A single tryptophan, the only one in the chain, sits in a helix near the end of the UPF0235 protein D6682_06040, from an unclassified member of the Zetaproteobacteria. Around it, helices and a short strand form the site addressed here by a 120-residue nanobody.

Target sequence: MIPEGVCDCGSDGLYLRVHAQPGARNPGVRGLHGNAVKVAVREAAEGGKANRAVAQVVAEGLGVTVRDVTVRSGRTARAKRLFIAGDAQLLRRRLLDWLGLREG

Starting nanobody: QVQLQESGGGLVQPGGSLRLSCAASGSISSINVMGWYRQTPGNQRELVATISSGGVTNYADSLKGRFTISRENAENTVYLQMNSLKPEDTAIYYCKYIEFRGYGPSEIYWGQGTQVTVSS

The two are predicted to dock like this:
């Protein structure tokens, strides 16, 4: 069951809370951190590269292009909120499948 | 249609290792996610690990780095290397294949499962 607040369906896409782990050896998802998905990226936290890398990991996990993924808040923080453009309910279903979670 | 063939399960002593394989065949898309789930009697299937066709991994936190997922895209085959096996890893391991269809519904396929038993 997905924790409350991890994602929210908007009219034009899905909002997703992410906890970024920069400087990792391999990119990927590492479970949950509170109400956020932990996303590991190789890039350091500096210069926006980590934001682009986080967006790429999420795009691959949800089967969308990175252009559809925007960092809406937390651009300089580990706690970030992303927006994924598209059908919000479809994207939420893909998120649950990706994380191995059930709808509640 | 996609068919999945798992192999590599069996009986192993605690501390041992096994390597699971799952080969996908049929109408395979270039953009997909493959992986492994496991199930014990009376419980729901739980995530073990997944890997996208682009190499992005997702591991369940409970594995503590003992398992490694990898894939060979030319053969549409995913592997799960399981090290330092414990009795609690005993389960049926199922291969999962997810195919994305643009922005439409995903297609999900499951293998028939392979038993892993960790016992003295």
């Amino acid at each position: 069951m997905i924790p409350e607040g991890v994602c929210d369906c908007g009219s034009d896409g899905l909002y997703l809370r992410v906890h970024a782990q920069p400087g990792a050896r391999n990119p990927g998802v590492r479970g949950l951190h509170g109400n956020a998905v932990k996303v590991a990226v190789r890039e350091a936290a500096e210069g926006g590269k980590a934001n682009r890398a986080v967006a790429q990991v999420v795009a691959e996990g949800l089967g969308v292009t990175v252009r559809d993924v925007t960092v809406r808040s937390g651009r300089t923080a580990r706690a970030k909120r992303l927006f994924i453009a598209g059908d919000a309910q479809l994207l939420r279903r893909r998120l649950l499948d990706w994380l191995g979670l059930r709808e509640g | 249609q996609v068919q999945l063939q798992e192999s590599g399960g069996g009986l192993v002593q605690p501390g041992g290792s096994l390597r699971l394989s799952c080969a996908a065949s049929g109408s395979i898309s270039s953009i997909n996610v493959m992986g492994w789930y496991r199930q014990t009697p009376g419980n729901q299937r739980e995530l073990v690990a997944t890997i996208s066709s682009g190499g992005v991994t997702n591991y369940a936190d409970s594995l503590k780095g003992r398992f490694t997922i990898s894939r060979e895209n030319a053969e549409n085959t995913v592997y799960l290397q399981m090290n330092s096996l414990k009795p609690e890893d005993t389960a049926i391991y199922y291969c999962k294949y997810i195919e994305f269809r643009g922005y439409g519904p995903s297609e999900i396929y499951w293998g028939q499962g392979t038993q892993v038993t960790v016992s003295s």

Every structure and every change in binding described here was computed, and none was measured. Residues are numbered sequentially along each chain, with no antibody numbering scheme.

In the starting model, the nanobody's CDR2 lay against the target's Val29, Val57, Glu60 and Trp98, while CDR3 met Leu62, Gly63, Asp68 and Arg94. The framework added polar contacts with the target's Lys38, Asp97 and Arg102. A script chose the mutations, and each trial was built on and compared with the best design so far, called the reference.

## Trial 1: S52F

S52F was predicted to impair binding, and by a wide margin. Ser52, in the binder's CDR2, had hydrogen-bonded to the target's Glu60, and with phenylalanine there the nanobody could not be placed reliably. A phenyl ring has no hydroxyl to offer a carboxylate, and it may also have been too large for the space.

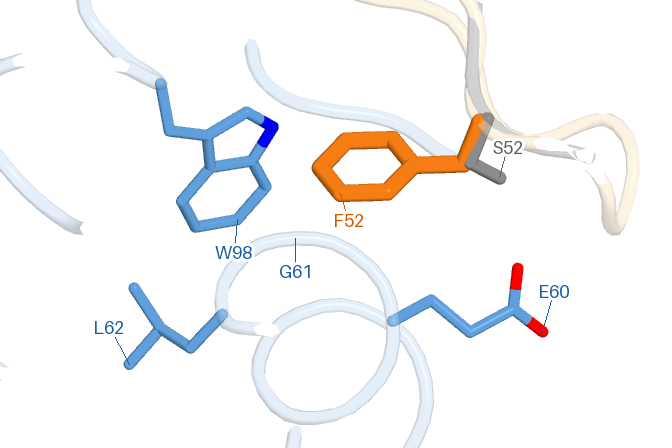
S52F overlaid on the earlier pose near the target's Glu60, Gly61, Leu62 and Trp98, with the old side chain gray, the new one orange and target residues blue. Dashes in these pictures mark polar contacts in a single prediction; the text follows the consensus of the predictions, so the two can differ.

## Trial 2: F100L

On this prediction, F100L would make binding weaker. The binder's Phe100, in CDR3, had rested against the target's Leu62, Gly63 and Arg94, and the leucine variant gave no dependable pose. Leucine is hydrophobic too, but a flat ring may be better at covering the exposed backbone of a glycine and lying alongside an arginine.

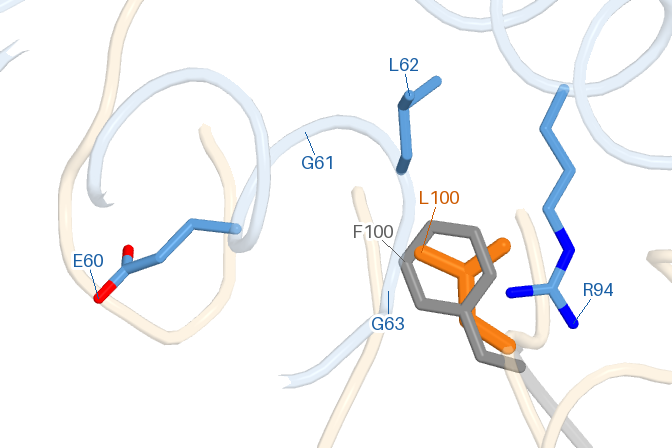
F100L beside target residues Glu60 to Gly63 and Arg94.

## Trial 3: T57Y and S106W

Predicted affinity after T57Y and S106W stood far below that of the reference. Thr57 in CDR2 had made a backbone-to-backbone hydrogen bond with the target's Val29, while Ser106 in CDR3 only grazed the target's Arg94. With aromatic rings at both positions, the binding mode became uncertain. Either could have crowded the interface, and the trial could not separate them.

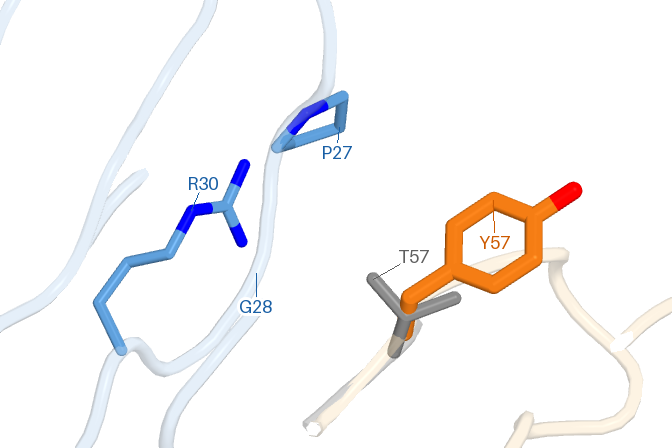
T57Y beside the target's Pro27, Gly28 and Arg30.

## Trial 4: V56G

For V56G, the computed verdict was essentially unchanged binding. Val56 in CDR2 had packed against the target's Val57 and Glu60, whereas glycine merely brushed Pro27 and Gly28. The binder's Thr57 gained hydrogen bonds to the target's Pro27 and Arg30, and the backbone of framework Arg45 gained one to the target's Arg102. The binder's Tyr37 lost its packing on the target's Gly100. Lost packing and new hydrogen bonds may have roughly cancelled, and the reference stayed as it was.

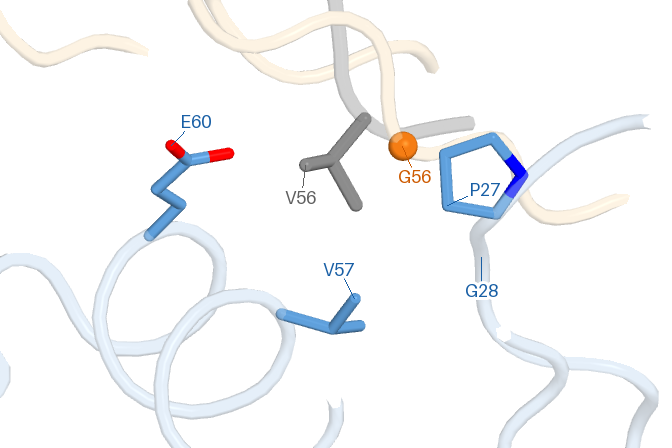
V56G with the target's Pro27, Gly28, Val57 and Glu60.

## Trial 5: G104T

G104T was expected to weaken binding severely. Gly104 in CDR3 had hydrogen-bonded through its backbone to the target's Arg94, and no convincing complex emerged with threonine in its place. Glycine can adopt backbone angles that a beta-branched residue resists, so the loop may have lost the shape that presented this bond.

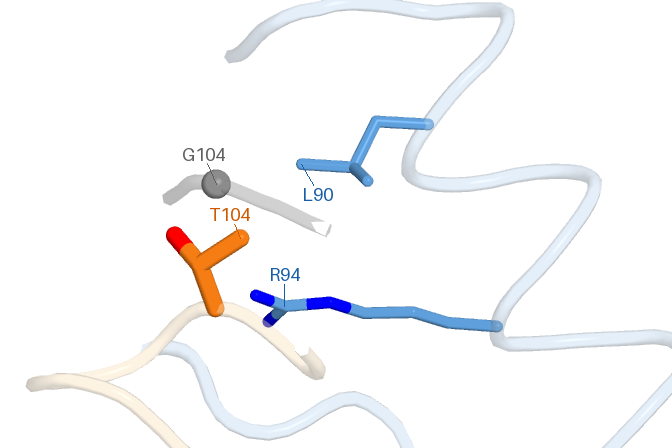
G104T overlaid on the earlier pose, near the target's Leu90 and Arg94.

## Trial 6: V56A and G102Q

Together, V56A and G102Q were predicted to make binding stronger. Alanine at CDR2 position 56 kept the packing on the target's Val57 but gave up that on Glu60. Nearby, the backbone of the binder's Gly54 gained a hydrogen bond to Glu60, and the backbone of its Thr57 gained bonds to the target's Pro27 and Arg30.

In CDR3, Gly102 had made a backbone hydrogen bond to the target's Arg94, but glutamine found no lasting contact. The binder's Gly104 also lost its bond to Arg94, and its Tyr37 left the target's Gly100. A smaller side chain at 56 may have let CDR2 settle closer, though neither mutation was tested alone. Both were carried forward in the new reference.

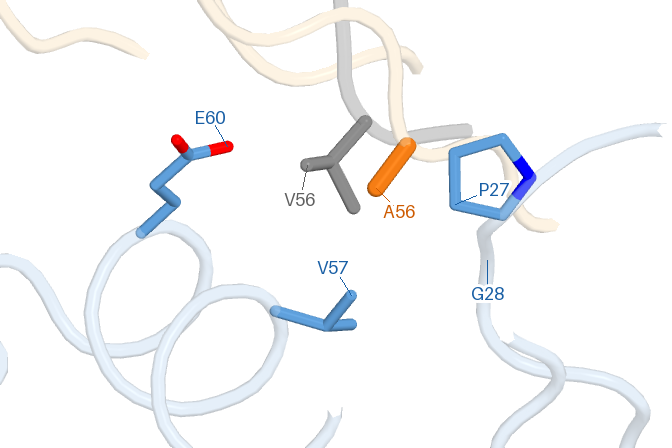
V56A with the target's Pro27, Gly28, Val57 and Glu60.

## Trial 7: A56G and G104H

Modelled affinity after A56G and G104H fell below that of the reference. Glycine at 56 gave up alanine's packing on the target's Val57 for a faint touch on Pro27 and Gly28, and the binder's Gly54 lost its bond to the target's Glu60. In CDR3, Gly104 had only skimmed the target's Leu90 and Arg94, while histidine made a backbone hydrogen bond to Arg94. The CDR2 losses may have outweighed that gain, but the blame could not be assigned to one mutation.

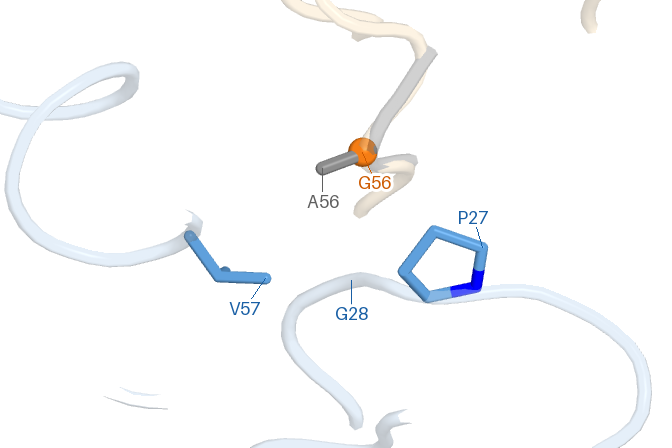
A56G with the target's Pro27, Gly28 and Val57.

## Trial 8: S106P

The prediction for S106P was much weaker binding. In the reference, Ser106 of CDR3 hydrogen-bonded to the target's Arg94, and the proline variant had no trustworthy pose. Proline removes both the hydroxyl and the backbone NH and stiffens the chain, any of which could have unsettled the loop.

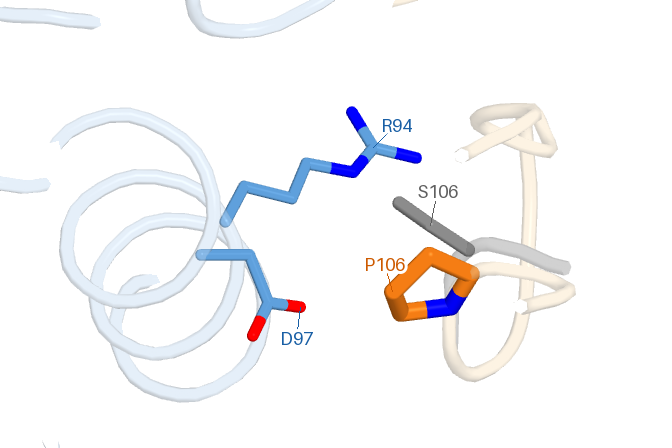
S106P near the target's Arg94 and Asp97.

## Trial 9: I108V

I108V impaired the modelled binding. Ile108 in CDR3 had made only glancing contact with the target's Asp97, and valine, one carbon shorter, made no steady contact at all. So small a change at the interface does not readily explain the result.

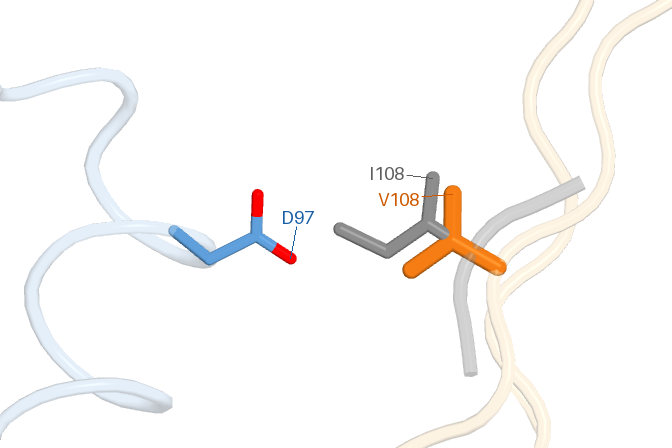
I108V near the target's Asp97.

## Trial 10: G54H and F100M

On this prediction, G54H and F100M would make binding far weaker. Gly54 in CDR2 had offered a backbone hydrogen bond to the target's Glu60, and Phe100 in CDR3 had covered the target's Leu62, Gly63 and Arg94. The double mutant could not be positioned with confidence. Methionine, like leucine earlier, lacks the flat ring, but histidine could equally have distorted CDR2.

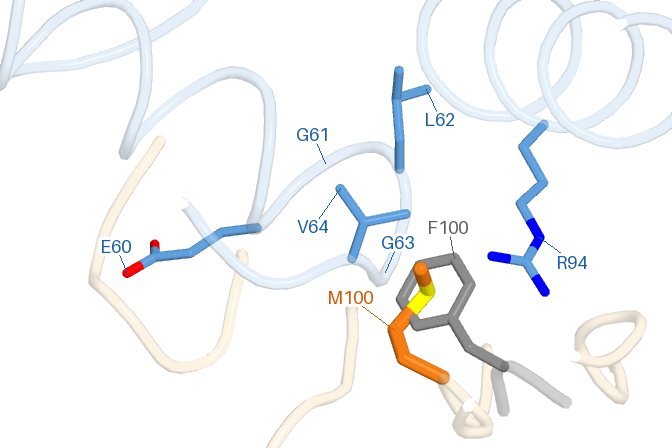
F100M overlaid on the earlier pose, beside target residues Glu60 to Val64 and Arg94.

## Trial 11: R101W

Computed affinity after R101W stood below that of the reference. Arg101 in CDR3 hydrogen-bonded to the target's Arg94 through its backbone, and tryptophan kept that bond. The contacts therefore left the decline unexplained.

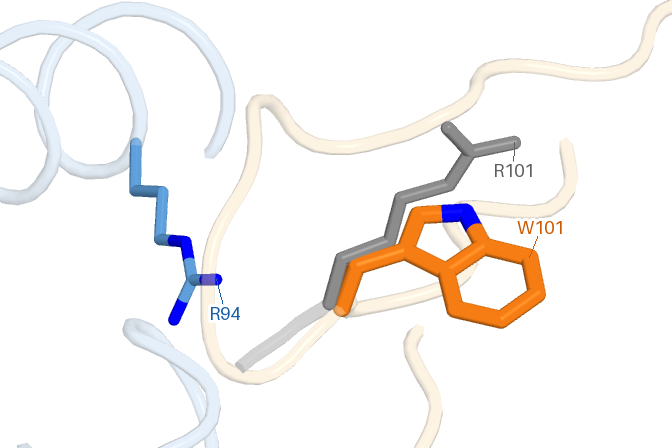
R101W beside the target's Arg94.

## Trial 12: S52F

S52F, now made alongside Ala56 and Gln102, was predicted to weaken binding greatly. As before, the ring replaced a serine that hydrogen-bonded to the target's Glu60, and no reliable pose remained. The repeat suggested a problem local to this CDR2 position.

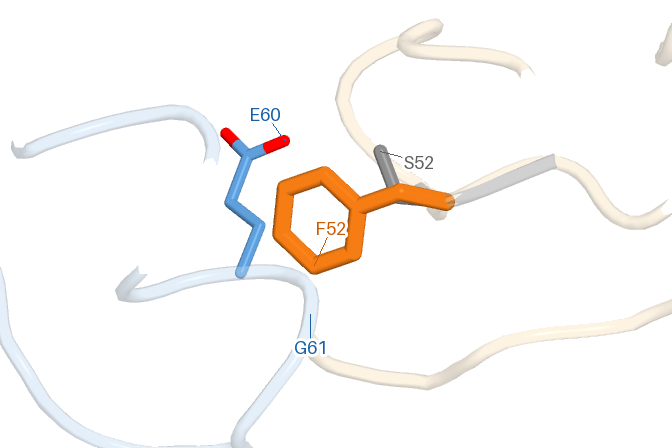
S52F overlaid on the earlier pose, beside the target's Glu60 and Gly61.

## Trial 13: A56S

A56S was predicted to reduce binding. Serine packed on the target's Val57 just as alanine had, so the contacts showed no obvious loss. One plausible cost was placing a hydroxyl against a hydrophobic side chain, where it would shed water without gaining a partner.

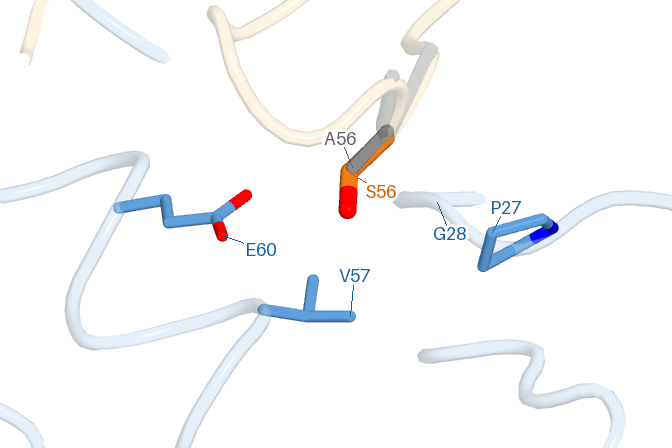
A56S with the target's Pro27, Gly28, Val57 and Glu60.

## Trial 14: V33I

On this prediction, V33I would make binding stronger. Val33 in CDR1 had scarcely reached the target's Glu60 and Gly61, whereas isoleucine packed on Gly61. A glycine leaves a shallow hollow on the face of a helix, and the extra carbon probably helped to fill it. The binder's Lys96, in CDR3, also gained a salt bridge with the target's Asp97. Ile33 joined the reference.

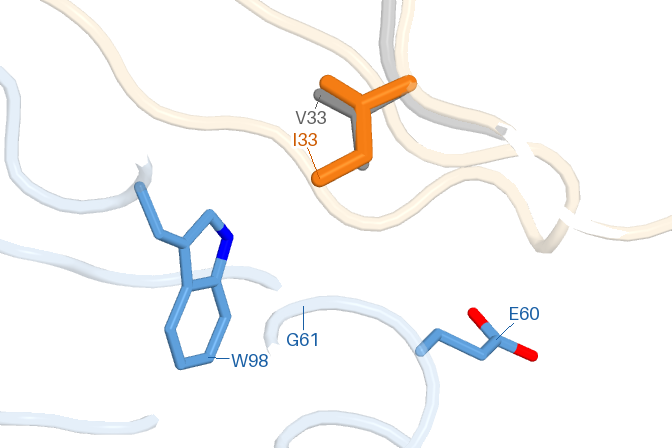
V33I with the target's Glu60, Gly61 and Trp98.

## Trial 15: A56R

Predicted affinity after A56R lay far below that of the reference. Alanine had fitted against the target's Val57, and with arginine the model settled on no clear arrangement. A long, charged side chain was probably too much for a close, nonpolar spot that had accommodated only small residues.

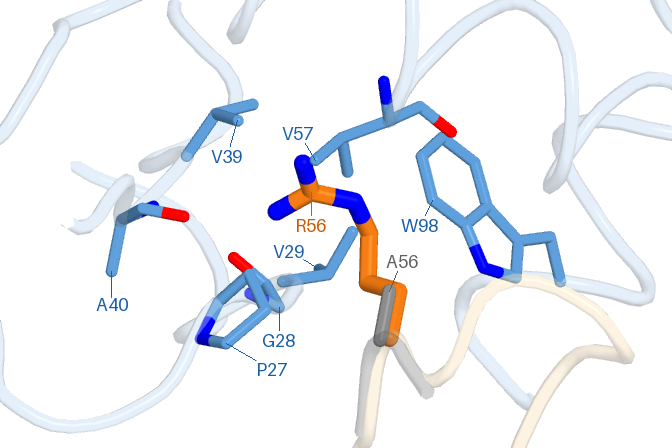
A56R overlaid on the earlier pose, among the target's Pro27, Gly28, Val29, Val39, Ala40, Val57 and Trp98.

## Trial 16: S52D and N58S

For S52D with N58S, the computed result was a large loss of binding. In CDR2, Ser52 had bonded to the target's Glu60, while Asn58 had packed on the target's Val29 and hydrogen-bonded to the backbone of Trp98. The variant yielded no credible pose. Aspartate would put one negative charge beside another, and serine may be too short to do asparagine's two jobs. Either effect might have been enough.

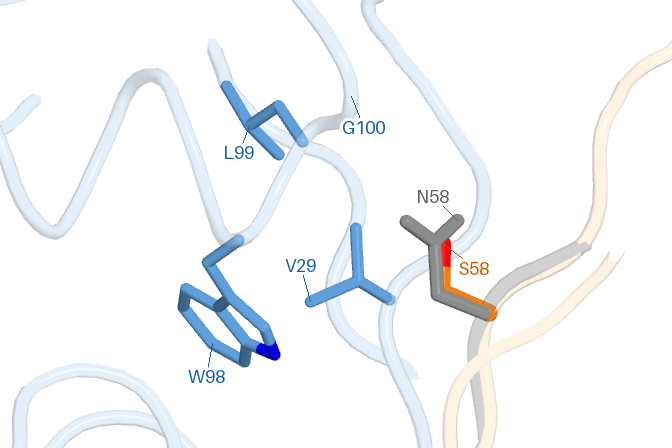
N58S overlaid on the earlier pose, near the target's Val29, Trp98, Leu99 and Gly100.

## Trial 17: T57W

T57W was predicted to impair binding badly. The binder's Thr57 had paired its backbone with the target's Pro27 and Val29, and had bonded to Arg30 through both backbone and side chain. Tryptophan kept the pairing and packed on the target's Asn26 and Arg30, but the hydrogen bonds to Arg30 disappeared. So did the salt bridge from the binder's Lys96 to the target's Asp97. Extra surface contact apparently could not replace those polar interactions.

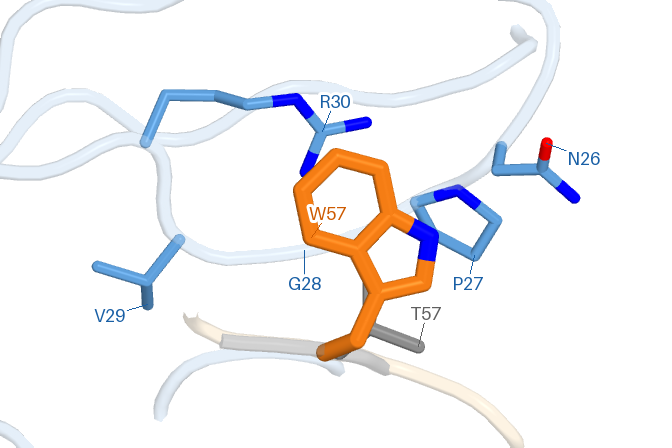
T57W beside target residues Asn26 to Arg30.

## Trial 18: I33Y and G55Q

I33Y and G55Q together were expected to make binding much weaker. Ile33 in CDR1 had packed on the target's Gly61, and Gly55 in CDR2 had lightly touched its Pro27 and Glu60. The variant's placement was too uncertain to read contacts from. Tyrosine may have overfilled the space by Gly61, or glutamine may have strained the CDR2 turn.

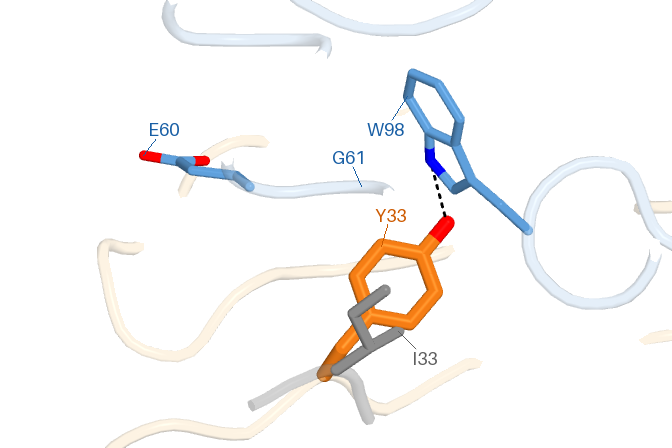
I33Y with the target's Glu60, Gly61 and Trp98.

## Trial 19: S52T

Modelled affinity after S52T stood above that of the reference. Threonine kept serine's hydrogen bond to the target's Glu60 and also packed against that residue. The binder's Thr57 gained a hydrogen bond to the backbone of the target's Pro27, while its Gly54 lost the bond to Glu60 and framework Gln44 stopped packing on the target's Arg102. Retaining the hydroxyl while adding just a methyl group probably suited a position that had not tolerated phenylalanine. Thr52 was kept.

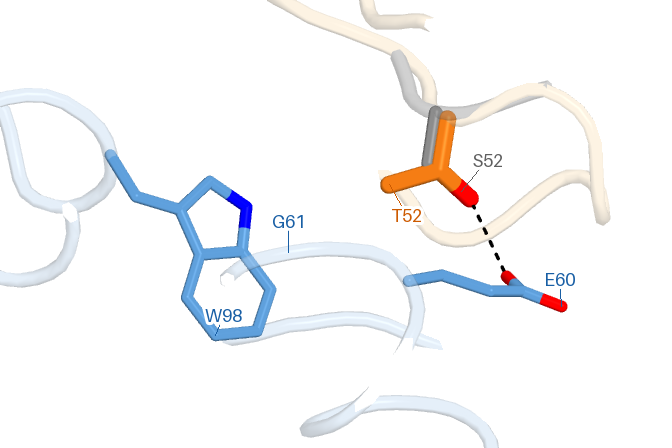
S52T with the target's Glu60, Gly61 and Trp98.

## The final design

The best design overall carried V33I, S52T, V56A and G102Q. It had a confidently modelled interface and was predicted to bind far better than the starting nanobody.

Final nanobody: QVQLQESGGGLVQPGGSLRLSCAASGSISSINIMGWYRQTPGNQRELVATITSGGATNYADSLKGRFTISRENAENTVYLQMNSLKPEDTAIYYCKYIEFRQYGPSEIYWGQGTQVTVSS

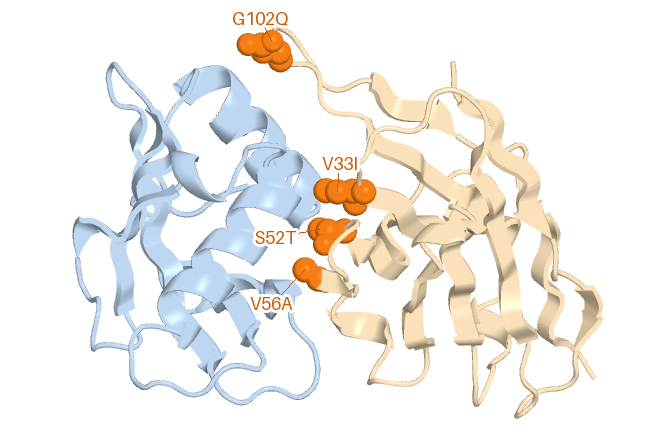
The final complex, with the target pale blue, the binder pale orange and the side chains that differ from the start shown as orange spheres.

## What this target wants

The predictions favored an interface carried largely by a compact CDR2. Binder position 52 did best with a small hydroxyl-bearing side chain facing the target's Glu60, threonine above serine. At 56, alanine against the target's Val57 was preferred to serine or arginine, although its advantage over valine was seen only together with G102Q. The binder's Thr57 bonded to the target's Pro27, Val29 and Arg30, and its Asn58 linked the target's Val29 and Trp98.

Outside CDR2, the models favored isoleucine at binder position 33 over the target's Gly61, and phenylalanine at 100 across Leu62, Gly63 and Arg94. The binder's Lys96 supplied a positive charge for the target's Asp97, and the backbone of its Arg101 held the target's Arg94.

The predictions argued against bulky residues at binder positions 52, 56 and 57, against leucine at 100, and against threonine at 104 or proline at 106, which may restrict CDR3. Tryptophan at 101 and valine at 108 were also disfavored, for less clear reasons. On the whole, they favored adjustments of a carbon or two that refined the packing while keeping the main polar contacts.